# Substitutions in a minibinder against a Caudoviricetes head-to-tail connector protein

Target, the head-to-tail connector protein (possibly one domain of it): MIDFSGAGELVQPDALPSDLSSHTGTLAAVCDDIRRYCGWHIAPVIEDAVVTLDHLGDRVLTLPTLHVVDVTSIVDADGNAIEGWTWSDDGLLHRERGWPRGYRSVRVTFSHGLAATPRGLVDVALDMVRDRVNAAANADELQVTSASLDGATVGFGAPSDLIGVRRDLGRAYGHVLNRFQR

Starting binder, 71 residues: MSMKEKRKEGEKLTKKFVKGEASEDEVLAAYKELMKENPEEFFNEISELLNSSPIPEEKLVRLRILLRKAQ

Structure prediction before any mutation:
Amino acid sequence: MIDFSGAGELVQPDALPSDLSSHTGTLAAVCDDIRRYCGWHIAPVIEDAVVTLDHLGDRVLTLPTLHVVDVTSIVDADGNAIEGWTWSDDGLLHRERGWPRGYRSVRVTFSHGLAATPRGLVDVALDMVRDRVNAAANADELQVTSASLDGATVGFGAPSDLIGVRRDLGRAYGHVLNRFQR
Amino acid sequence: MSMKEKRKEGEKLTKKFVKGEASEDEVLAAYKELMKENPEEFFNEISELLNSSPIPEEKLVRLRILLRKAQ
């Protein structure tokens, strides 16, 4: 899984409506969940990102992105340039002679991401923030006593693992998100 | 063919691809055929299928790319 730290903000805090403007931490968490669902950072453009990949030696190498802006260089494990490849916008690198087989056998420097976050994803992010804010308000109204016996605690919130994120977001927002899922 | 039947065909195709019994060209052609009448509905149905299936990551990414190309 590609680490999204340093990728820039998927949705800027100034996109929050005035009644949600203080929930910037929630917005950041929501954007991370969208990126985790989709499997790549989406936007903005990251210039000259570097990935080192294992490969089985076949003709296709898949980059961790759905939108390639440019491929700057590709080297093998020894740092020698690899030639004879083409790339597609959607992150496929093709080499007729195949790619070097091995552990961490290909290192790619490439620029990728959308220039701006698609409006549909901004709308999903803002809806998710509102839902979490509403859920927190409803929890305050519930007459539920937390029972922390033997270390067990009942809690509220979004799922913390990738399977739960994919299930929950897919049910609620798959009709928008699936087009951006890698 | 109903969407339920198309989803079942998509499931069979996915299993064949994961096992190495179907090529990418065969998957793409099958997706294009299955998608003809209701492309948006088919895309979303197969996306959900892929999200809920235990598929090796590299195969999963390839299937999603092929599904996108079929549109």

The binder sets its third and fourth helices against the target's C-terminal end, where N178 and R179 lie in a helix and Q181 and R182 in the tail beyond. It also reaches target Y37, on a helix, and target L92, on a strand. Every structure and every effect on binding described here is computed, not measured. Each step modifies the current lead, the best design so far, which at first is the starting binder.

## Step 1: E40->P and E57->L

The complex with the E40->P, E57->L variant is predicted to be less tight than that with the current lead. In the lead, binder E40 on helix 3 forms a salt bridge with target R179, while binder E57 on helix 4 has no consistent partner. The variant cannot be placed reliably on the target. Proline removes the charge and can distort a helix, a plausible cause, but the two substitutions are not separated. Neither is kept.

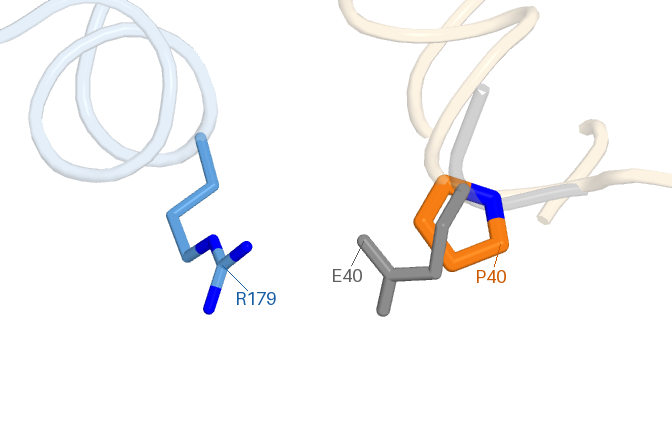
E40->P beside target R179, with the old side chain in gray, the new one in orange and the target residue in blue. In every panel, a dashed line is a polar contact in that particular model; only those that persist from model to model count as bonds in the text.

## Step 2: N44->H and R62->W

Against the current lead, N44->H with R62->W is predicted to give a poorer binder. On helix 3, binder N44 only grazes target G174, H175 and N178, whereas histidine rests against H175 and hydrogen-bonds to it. On helix 4, tryptophan keeps the arginine's contact with target L92 and adds target V60. Binder E48 also gains a hydrogen bond to target N178, and binder K69 a salt bridge to target D90. These gains do not explain the decline, and the pair is dropped.

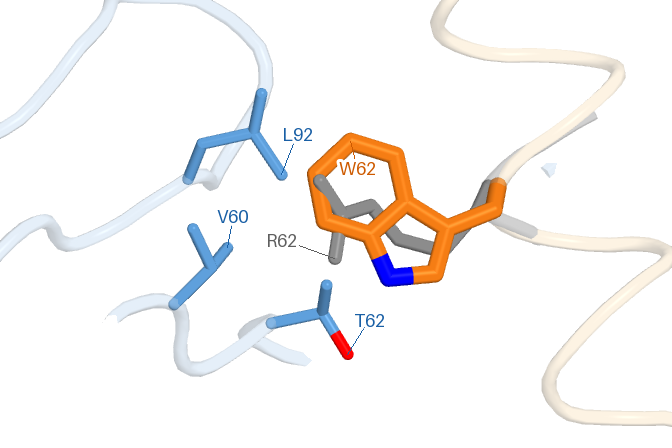
R62->W with target V60, T62 and L92.

## Step 3: I65->V

Carrying I65->V, the binder is expected to bind much like the current lead. Either side chain on helix 4 lies against target L92, so isoleucine's extra methyl group seems dispensable. A new hydrogen bond from binder N44 to target N178 and a salt bridge from binder E57 to target R166 bring no clear net benefit. I65 stays.

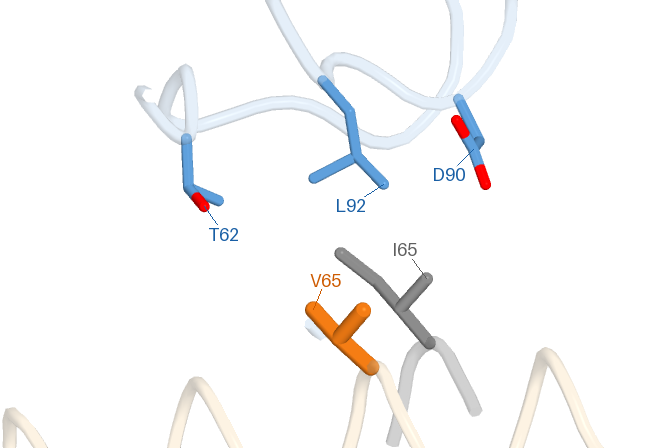
I65->V with target T62, D90 and L92.

## Step 4: S52->G and Q71->L

With S52->G and Q71->L installed, the design is modelled as a superior binder. Binder position 52, on helix 3, has no persistent target contact before or after. At the binder's C-terminus, Q71 hydrogen-bonds to target R179, which leucine merely brushes. The contacts offer no clear reason for the gain, and neither substitution can be credited alone. Both pass into the new lead.

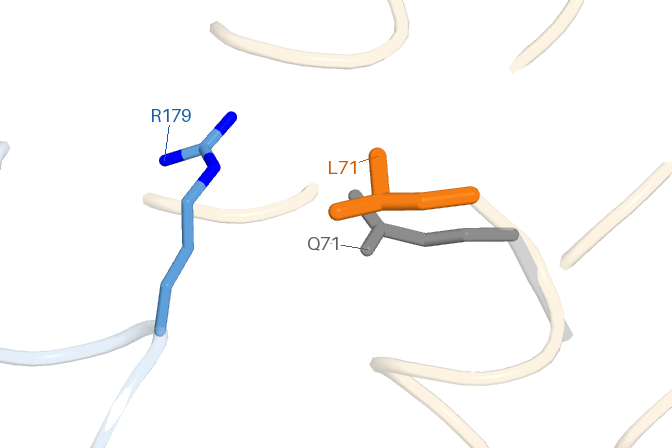
Q71->L beside target R179.

## Step 5: N44->Q

The target and the N44->Q variant are predicted to form a tighter complex than the target and the current lead. In that lead, binder N44 simply rests against target H175. Glutamine keeps this contact and hydrogen-bonds to the H175 backbone and to target N178. Its extra methylene probably brings the amide within reach of both partners. Elsewhere, binder E57 pairs with target R182 and binder I65 meets target D90. This variant becomes the lead.

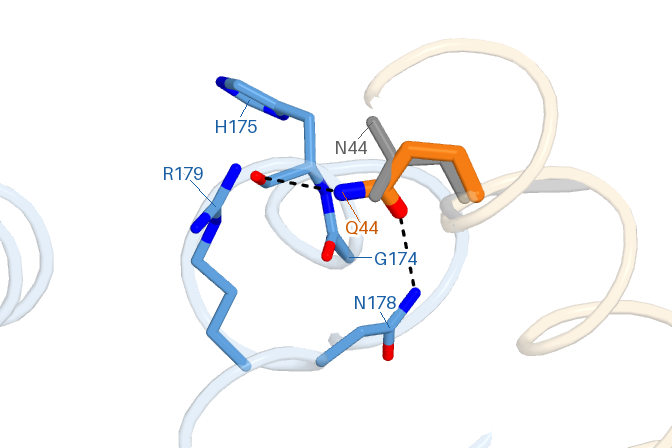
N44->Q with target G174, H175, N178 and R179.

## Step 6: Q44->E and I65->F

Relative to the current lead, Q44->E with I65->F is predicted to leave a far poorer binder. Glutamate still touches target H175 and bonds to target N178, but loses the H175 backbone bond, perhaps because a carboxylate cannot donate a hydrogen bond. Phenylalanine contacts target D90 and L92, as isoleucine does.

The salt bridges from binder E57 to target R182 and binder K69 to target D90 disappear, and binder R64 comes near the like charge of target R166. Either substitution could be responsible, and both are discarded.

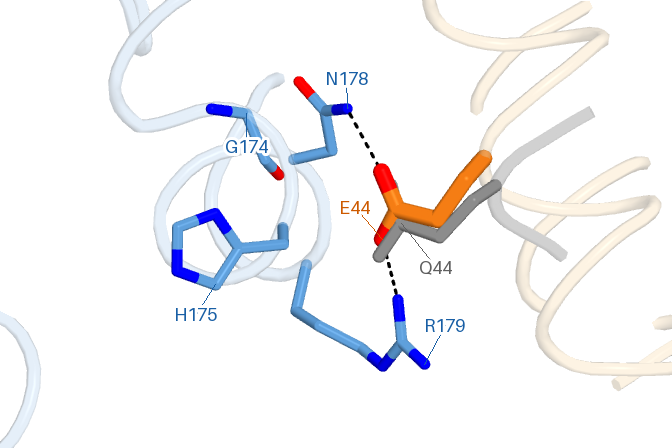
Q44->E with target G174, H175, N178 and R179.

## Step 7: E40->Q and R64->E

Carrying E40->Q and R64->E, the binder is computed to bind far worse than the current lead. In the lead, binder E40 pairs with target R179. Binder R64, on helix 4, lies along target Q181 and R182, hydrogen-bonding to Q181 and to the R182 backbone. With one charge neutralized and the other reversed, no dependable binding arrangement emerges. Both losses may contribute, and the lead is unchanged.

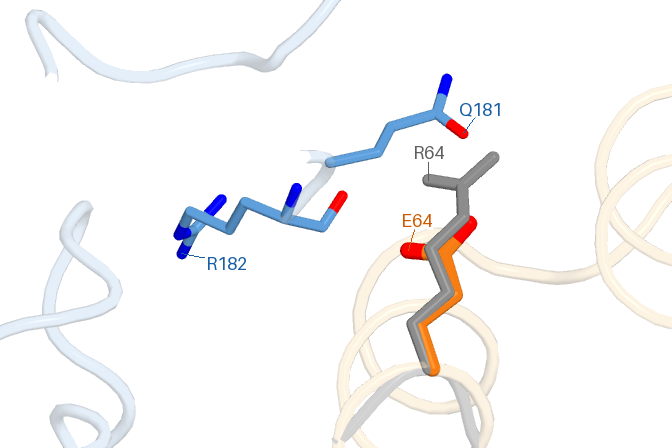
R64->E, overlaid on the earlier design's pose, with target Q181 and R182.

## Step 8: Q44->E and N51->K

With Q44->E and N51->K in place, the design is expected to be a greatly inferior binder. Glutamate keeps the bond to target N178 and gains a salt bridge with target R179, but leaves target H175. On helix 3, binder N51 hydrogen-bonds to target Y37 and Q181; lysine keeps Y37 and trades Q181 for N178.

Binder R62 gains a salt bridge to target D58 and contact with target V60, and binder I65 reaches target L66, while binder E57 loses target R182. Both variants containing E44 lack the H175 backbone bond, which suggests that it matters, though neither isolates it. The pair is set aside.

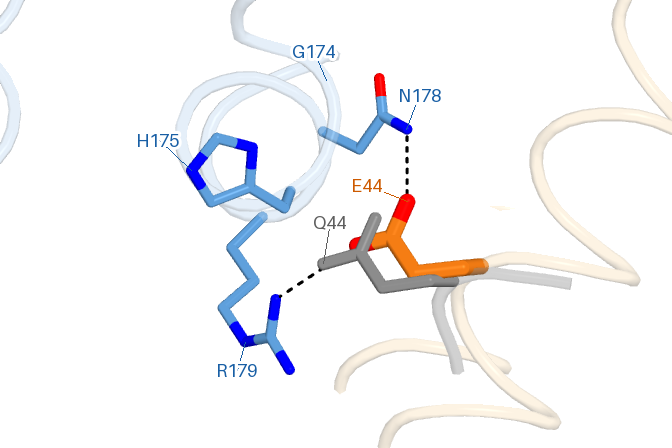
Q44->E beside target G174, H175, N178 and R179.

## Step 9: S47->E

The complex with the S47->E variant is modelled as far less tight than that with the current lead. Serine and glutamate both sit against target N178, but binder Q44, a turn away on helix 3, now loses its hold on target H175 and N178. The longer, charged side chain probably crowds this polar network. New contacts from binder R62 to target D58 and V60 do not compensate, so S47 stays.

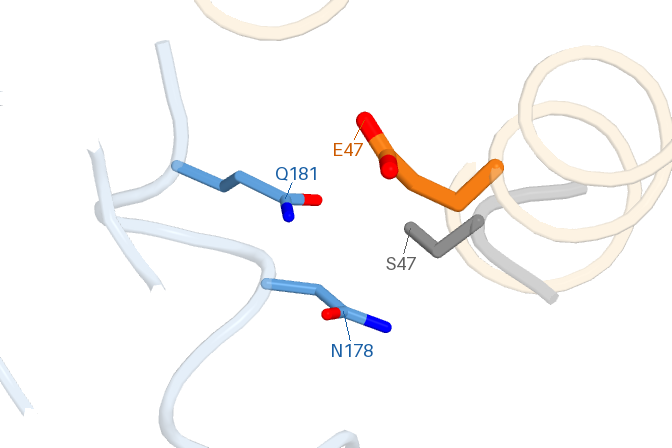
S47->E with target N178 and Q181.

## Step 10: R62->V and R68->W

Against the current lead, R62->V with R68->W is predicted to leave binding about unchanged. Binder R62 leans on target L92, whereas valine only skims target V60, T62 and L92. Further along helix 4, binder R68 touches target L66 and bonds to the target Q181 backbone; tryptophan lies against target R179 instead.

Binder E24 gains a hydrogen bond and packing with target H94, but binder E57 loses target R182 and binder R64 approaches the positive target R166. The replaced arginines may be dispensable, or gains and losses may cancel. Neither substitution is adopted.

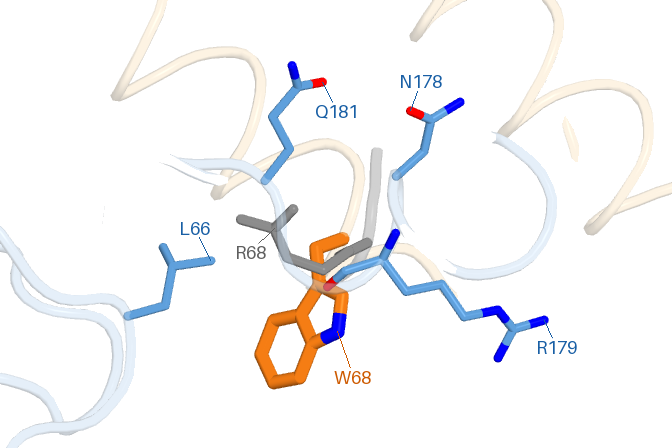
R68->W with target L66, N178, R179 and Q181.

## Step 11: N51->S

Carrying N51->S, the binder is expected to bind about as well as the current lead. The shorter serine gives up the hydrogen bonds to target Y37 and Q181 and scarcely reaches the latter. Binder R62 and I65 gain contact with target V60 and L66, respectively, and binder R68 bonds to the target R179 backbone, while binder E57 loses target R182. The asparagine's bonds appear either modest in value or replaceable by contacts elsewhere. The lead retains N51.

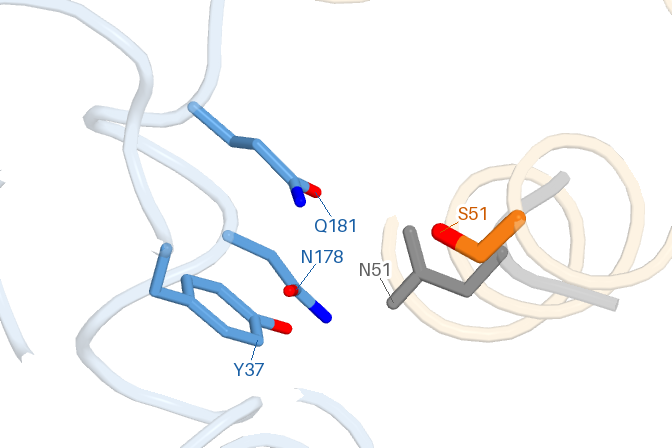
N51->S with target Y37, N178 and Q181.

## Step 12: R64->Q

With R64->Q installed, the design is predicted to be a far inferior binder. Binder R64 both lies against and hydrogen-bonds to target Q181 and R182, whereas the glutamine variant has no reliable placement. Glutamine can donate hydrogen bonds but is shorter and neutral, so reach, positive charge or both seem necessary. R64 is retained.

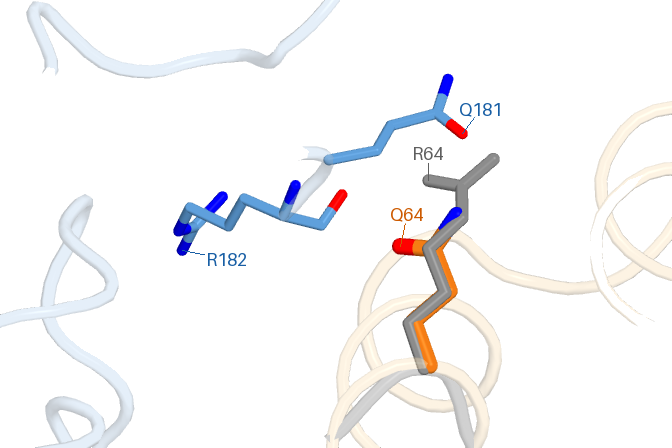
R64->Q, overlaid on the earlier design's pose, with target Q181 and R182.

## Step 13: R64->S

The complex with the R64->S variant is computed to be much weaker than that with the current lead. Its geometry is too uncertain for contacts to be assigned. Serine is probably too short to replace arginine's packing and hydrogen bonds along target Q181 and R182. The substitution is dropped.

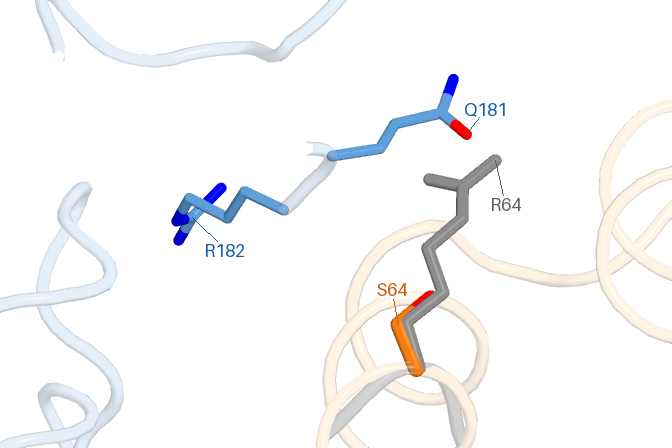
R64->S, superposed on the earlier design's pose, with target Q181 and R182.

## Step 14: R64->D

Compared with the current lead, R64->D is predicted to make a far poorer binder. Again, no trustworthy arrangement replaces arginine's grip on target Q181 and R182. Aspartate is short, negative and unable to donate hydrogen bonds, a likely mismatch for the oxygen atoms at the end of the target chain. Since neutral replacements also fare badly, repulsion alone is an unlikely explanation. The lead stands.

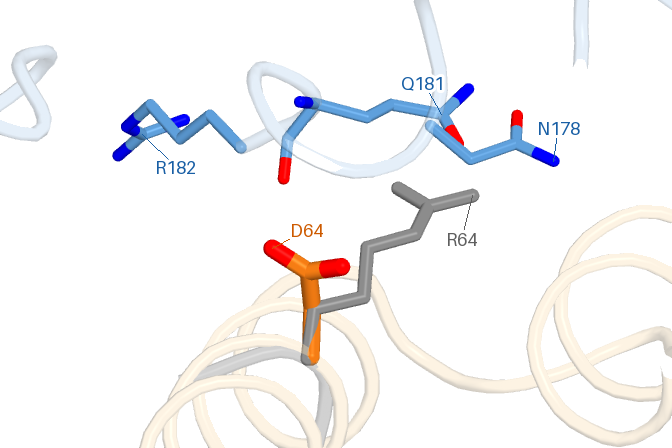
R64->D, overlaid on the earlier design's pose, with target N178, Q181 and R182.

## Step 15: E40->K and L71->V

Carrying E40->K and L71->V, the binder is modelled as binding far worse than the current lead. The salt bridge from binder E40 to target R179 disappears, as does the faint contact of binder L71 with that arginine. Neither new residue engages the target consistently, although binder R68 gains a bond to the R179 backbone. Charge reversal beside an arginine is the likelier cause, but it is not tested alone. Neither substitution is kept.

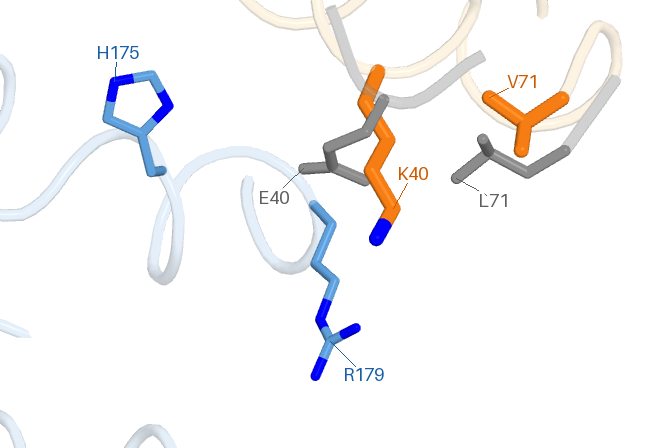
E40->K and L71->V with target H175 and R179.

## Step 16: Q44->D

With Q44->D in place, the design is expected to be an inferior binder to the current lead. Aspartate forms a salt bridge with target R179 but gives up glutamine's contacts with target H175 and N178. Binder R68 gains a bond to the R179 backbone and leaves target L66, and binder E57 loses target R182. The added charge pair seems a poor exchange for a well-placed amide, and Q44 stays.

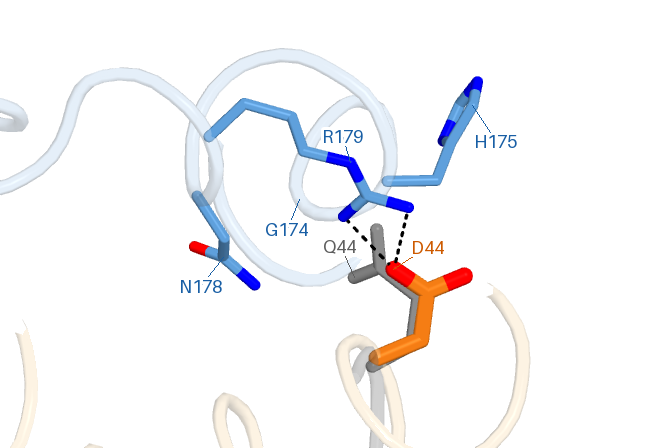
Q44->D with target G174, H175, N178 and R179.

## The design with N44->Q, S52->G and Q71->L

The best design overall is the lead from step 5. It is predicted to bind far better than the starting binder, and its interface is modelled with confidence.

Final sequence: MSMKEKRKEGEKLTKKFVKGEASEDEVLAAYKELMKENPEEFFQEISELLNGSPIPEEKLVRLRILLRKAL

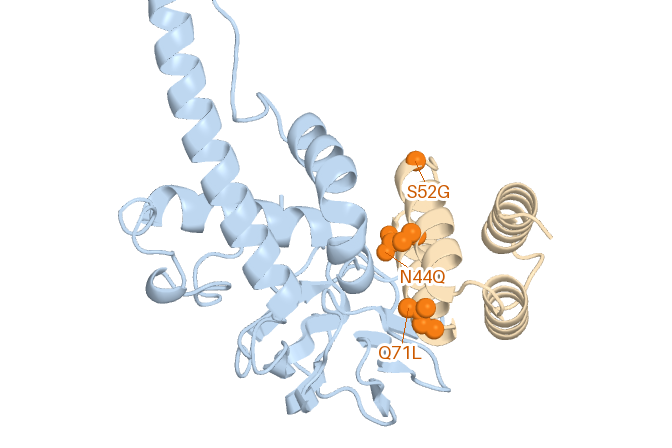
The whole final complex, with the target in pale blue, the binder in pale orange and the side chains that differ from the start as orange spheres.

## What this target wants from a binder

The predictions favor a largely polar grip on the target's C-terminal helix and tail. The clearest requirement is arginine at binder position 64, lying along target Q181 and R182; glutamine, serine and aspartate each bring a large predicted loss. At binder position 44, they favor glutamine, whose neutral amide reaches the target H175 backbone and N178, over asparagine or an acid. Nearby binder position 47 does far better with a small serine than with glutamate. Glutamate at binder position 40, facing target R179, also appears worth keeping, although it is only ever replaced alongside another residue.

Binder G52 and L71 are favored as a pair, for reasons the contacts leave open. There is more freedom elsewhere on the binder: serine at 51, valine at 65, and valine at 62 together with tryptophan at 68 each leave predicted binding about the same where tried. Variants placing a large aromatic at 62 or 65, against target L92, fare worse, though both also alter position 44.

Above all, the predictions argue against replacing binder R64 or disturbing the hydrogen bonds of binder Q44, even in exchange for new salt bridges.